The target is human Thy-1 membrane glycoprotein, a cell-surface protein of the immunoglobulin superfamily. The site spans several of its strands and the neighbouring loops, and an 89-residue minibinder lies against it with two helices.

Target sequence: QKVTSLTACLVDQSLRLDCRHENTSSSPIQYEFSLTRETKKHVLFGTVGVPEHTYRSRTNFTSKYNMKVLYLSAFTSKDEGTYTCALHHSGHSPPISSQNVTVLRDKLVKC

Starting binder: SKKKEKLIKSIKKTLEKQKKHKKKTIKLFKKDVKEAKKKILKEKISGKEKIKKLKKALKDHKKALANFLKNSKEQYEEWKAYLEKVKSQ

All structures and binding changes here are computed predictions, not laboratory measurements. Each mutant is made from, and compared with, the working design, meaning the best so far.

## Mutant 1

Q: What does K17T do in the binder's first helix?

A: It is predicted to be harmless but no help, and is not kept. Threonine rests against target H92 as lysine does, so this contact does not seem to require a long, charged side chain.

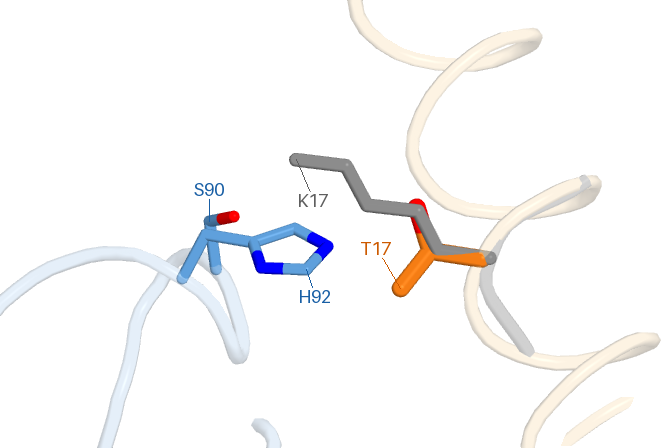
K17T near target S90 and H92, with the old side chain gray, the new one orange and target residues blue. Dashes in these pictures mark polar contacts in a single prediction; the text goes by what most predictions agree on, which may be fewer bonds.

## Mutant 2

Q: How does H61K fare in the second helix?

A: Predicted binding is about the same, so histidine stays. Lysine keeps the contact with target S57 and adds a hydrogen bond to it, showing that an extra bond need not bring a gain.

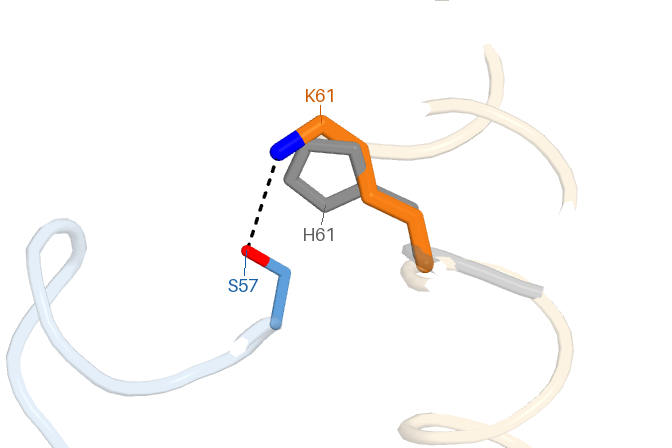
H61K beside target S57.

## Mutant 3

Q: What follows from T25V+K63R, one replacement in each helix?

A: The pair is predicted to be helpful and joins the working design. Valine, a nonpolar counterpart of threonine, touches target V50 as well as P51. Where lysine only grazes target N60, arginine lies against it and hydrogen-bonds to the backbone of target S57 and T59. Either replacement could account for the gain.

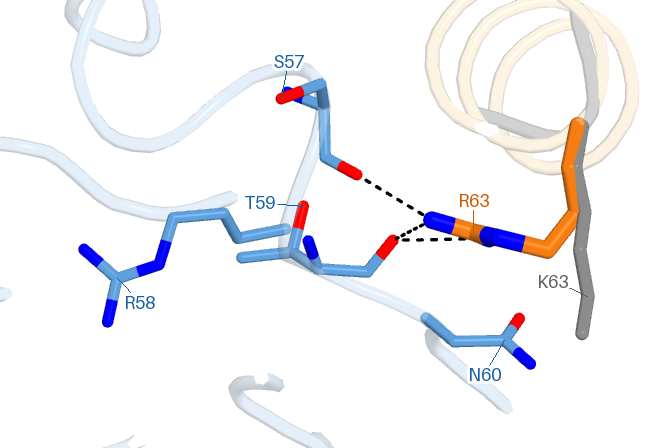
K63R with target S57, R58, T59 and N60.

## Mutant 4

Q: What about F29Y+N67Y+W79N?

A: This combination is predicted to be harmful and is dropped. In the working design, F29 touches target R56, N67 hydrogen-bonds to target N60 and the F61 backbone, and W79 covers target S27 and P28. The mutant cannot be placed reliably on the target, so lost bonds or lost packing are only possible explanations.

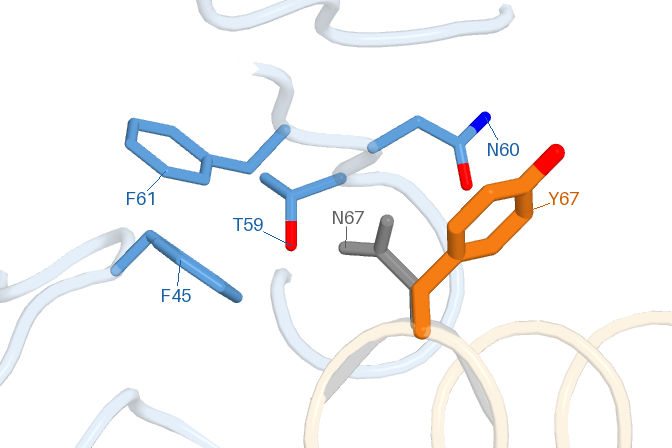
N67Y with target F45, T59, N60 and F61.

## Mutant 5

Q: What does W79F alone do, late in the second helix?

A: The prediction is that it is harmful, so tryptophan stays. Phenylalanine keeps target P28 but trades S27 for Q30. Binder N71 also loses its bond to the target F61 backbone, and binder Y82 leaves target S26. Such losses may outweigh new contacts, including those between binder T14 and target S90.

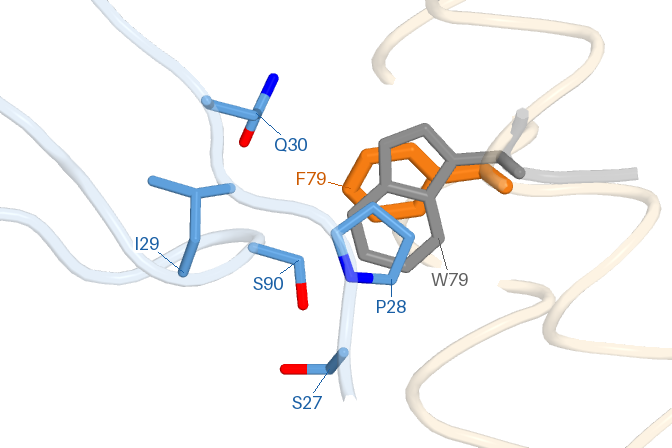
W79F near target S27, P28 and Q30.

## Mutant 6

Q: And H61N+W79F together?

A: Also predicted to be harmful, this mutant is set aside. Asparagine hardly reaches target S57, which histidine packs against. Phenylalanine again trades target S27 for Q30, with the same losses at binder N71 and Y82, so W79F may be enough to explain the result.

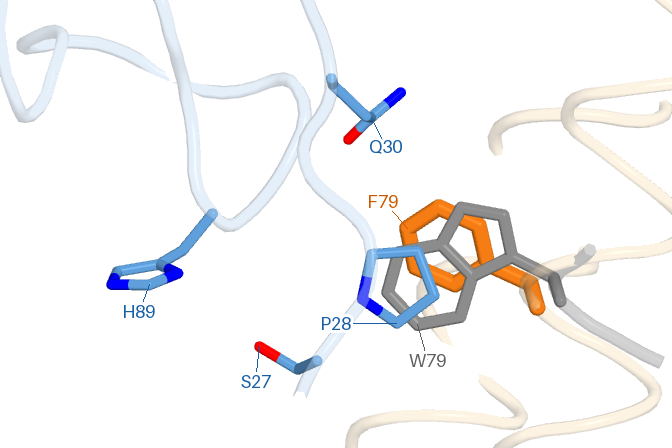
W79F with target S27, P28, Q30 and H89.

## Mutant 7

Q: How does the binder respond to K24L+A64Y+W79I?

A: The set is predicted to be very helpful and is carried forward. Leucine keeps lysine's contact with target V50, without the charge. Alanine touches target S57, whereas tyrosine reaches target F45, P51 and R56. Isoleucine retains target P28 but not S27. Better nonpolar packing may be the reason, although binder V25 and F29 lose contacts and no single replacement can be credited.

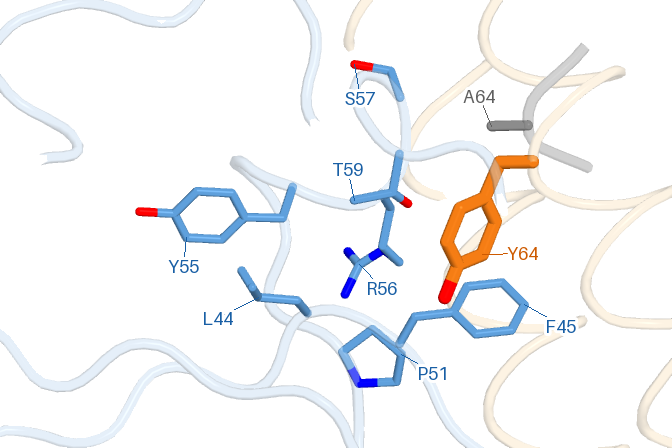
A64Y among target F45, P51, R56 and S57.

## Mutant 8

Q: What comes of H21S+H61Q+E78R?

A: It is predicted to be very harmful and is discarded. In the working design, H21 touches target T47 and bonds to the G49 backbone, H61 meets target S57, and E78 meets target P28. Serine may be too short to stand in for histidine, but without a trustworthy model of the complex the cause stays open.

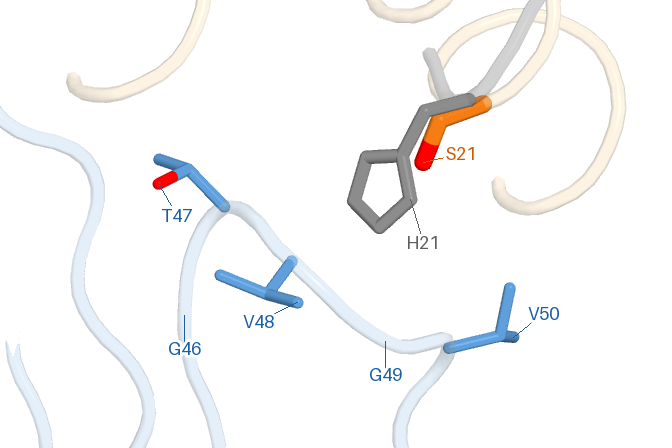
H21S near target T47, V48 and G49.

## Mutant 9

Q: What happens with I79F?

A: This replacement is predicted to be helpful and is kept. Phenylalanine holds target P28, like isoleucine, and also reaches target Q30, which loses a hydrogen bond to binder Q18. A flat ring may cover this loop better than a branched chain. Mutant 5 differs in comparing phenylalanine with tryptophan, and in lacking binder L24 and Y64.

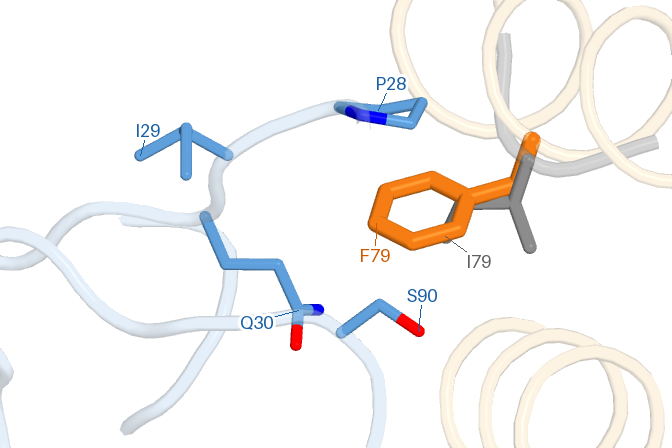
I79F with target P28, I29, Q30 and S90.

## Mutant 10

Q: What is the effect of T14I+S88A, toward opposite ends of the binder?

A: The predicted effect is neutral, and the working design stands. Like threonine, isoleucine only brushes target Q30 and S90, now with H89 too. Binder position 88 has no lasting target contact either way.

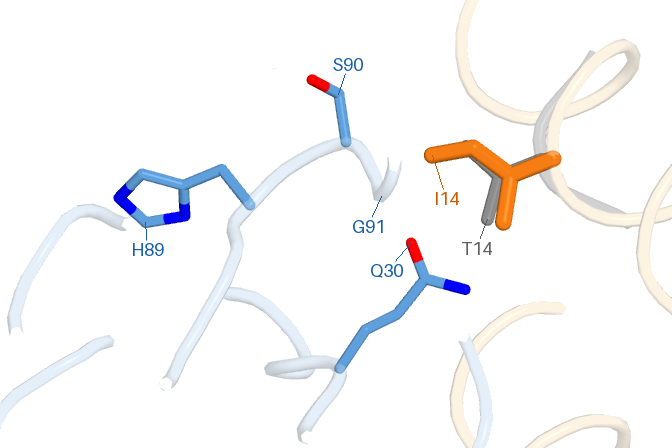
T14I near target Q30, H89, S90 and G91.

## Mutant 11

Q: How about T14H+E78D?

A: These are predicted to be very harmful together, and neither is kept. Histidine grazes target Q30 but no longer S90, while aspartate still touches target P28. Those small local changes hardly explain the drop. The binder may shift, since its L24, L28 and H61 lose target V50, R56 and S57, respectively.

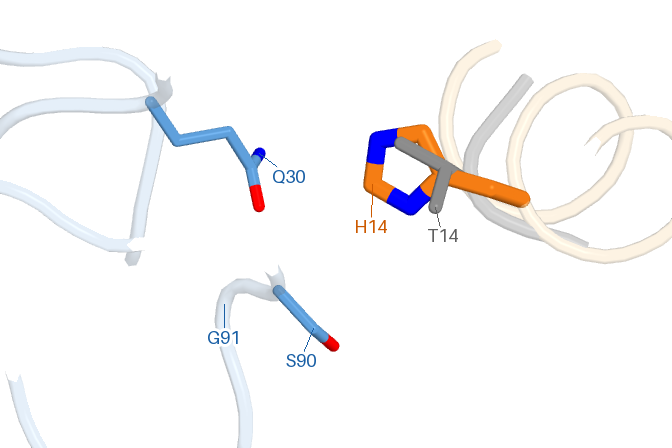
T14H beside target Q30, S90 and G91.

## Mutant 12

Q: What does D32K, a charge reversal in the first helix, do?

A: It is predicted to be very harmful, so aspartate stays. Binder D32 hydrogen-bonds to target H53 and forms a salt bridge with target R56. Lysine would bring a positive charge toward that arginine, which probably explains why no reliable bound arrangement emerges.

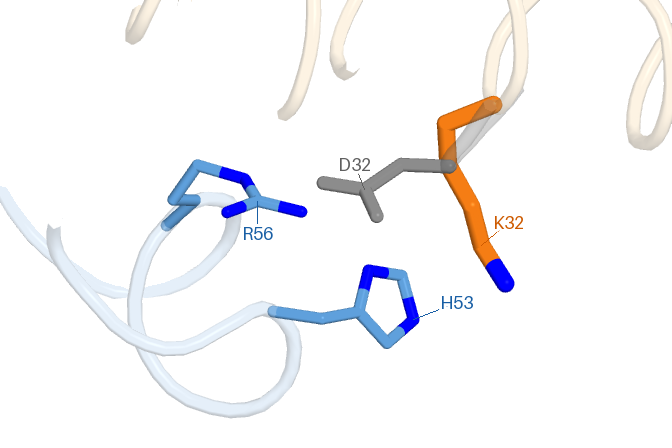
D32K with target H53 and R56.

## Mutant 13

Q: What of K44N, in the loop between the helices?

A: It is predicted to be slightly helpful and enters the working design. Neither residue has a persistent contact with the target, so the interface does not explain this small gain.

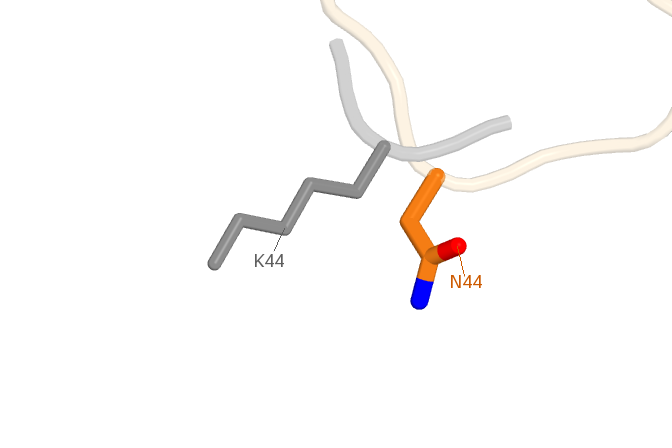
K44N, with no target residue close enough to draw.

## Mutant 14

Q: How does T14E+Y64A turn out?

A: The pair is predicted to be helpful and is adopted. Where threonine makes only glancing contact, glutamate hydrogen-bonds to target Q30, S90 and the G91 backbone. Alanine gives up tyrosine's contacts with target F45 and R56 and returns to S57, while binder F29 regains target R56. Glutamate's reach and bond-accepting oxygens plausibly help, but neither replacement is tested alone.

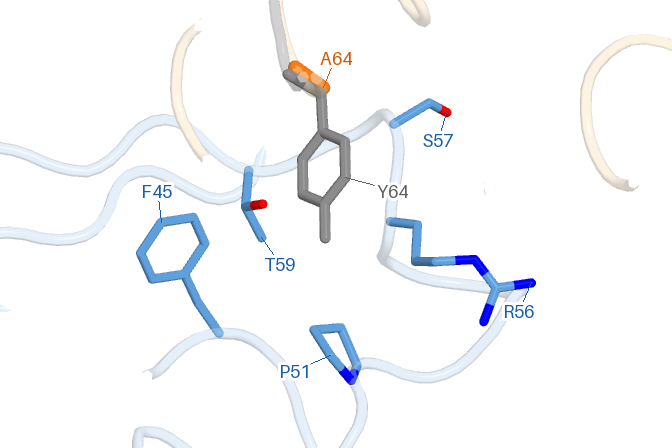
Y64A with target F45, P51, R56, S57 and T59.

## The resulting design

Mutant 14 is the overall best, predicted to bind far better than the start. It carries T14E+K24L+T25V+K44N+K63R+W79F.

Final binder: SKKKEKLIKSIKKELEKQKKHKKLVIKLFKKDVKEAKKKILKENISGKEKIKKLKKALKDHKRALANFLKNSKEQYEEFKAYLEKVKSQ

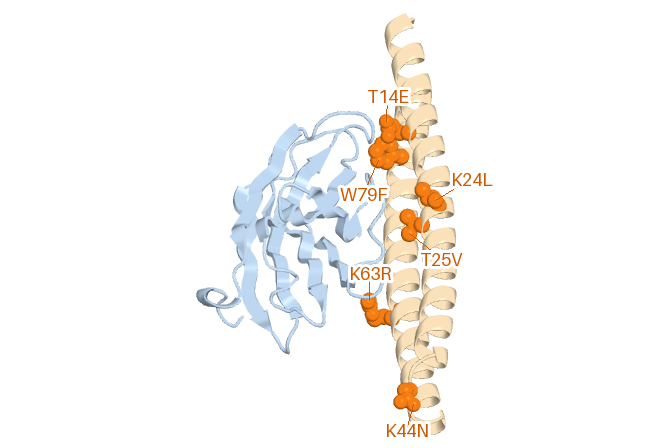
The final complex, with the target pale blue, the binder pale orange and side chains that differ from the start as orange spheres.

On the binder's first helix, the predictions favor an acidic residue at 32, facing target H53 and R56, with L28 and F29 against that arginine. The best design also has H21 bonding to the target G49 backbone and E14 reaching target Q30, S90 and G91, though the evidence for both comes from combined replacements.

On the second helix, the favored design uses hydrogen-bonding R63 and N67 along target T59 to F61, and aromatic F68 against target F45. Binder E78, F79 and Y82 gather around target P28. A ring appears preferable at 79, where phenylalanine beats isoleucine in one background and tryptophan beats phenylalanine in another. Binder position 64 need not be bulky.

The predictions argue most directly against lysine at 32. They also disfavor F29Y+N67Y+W79N, H21S+H61Q+E78R and T14H+E78D, without showing which member of each is responsible.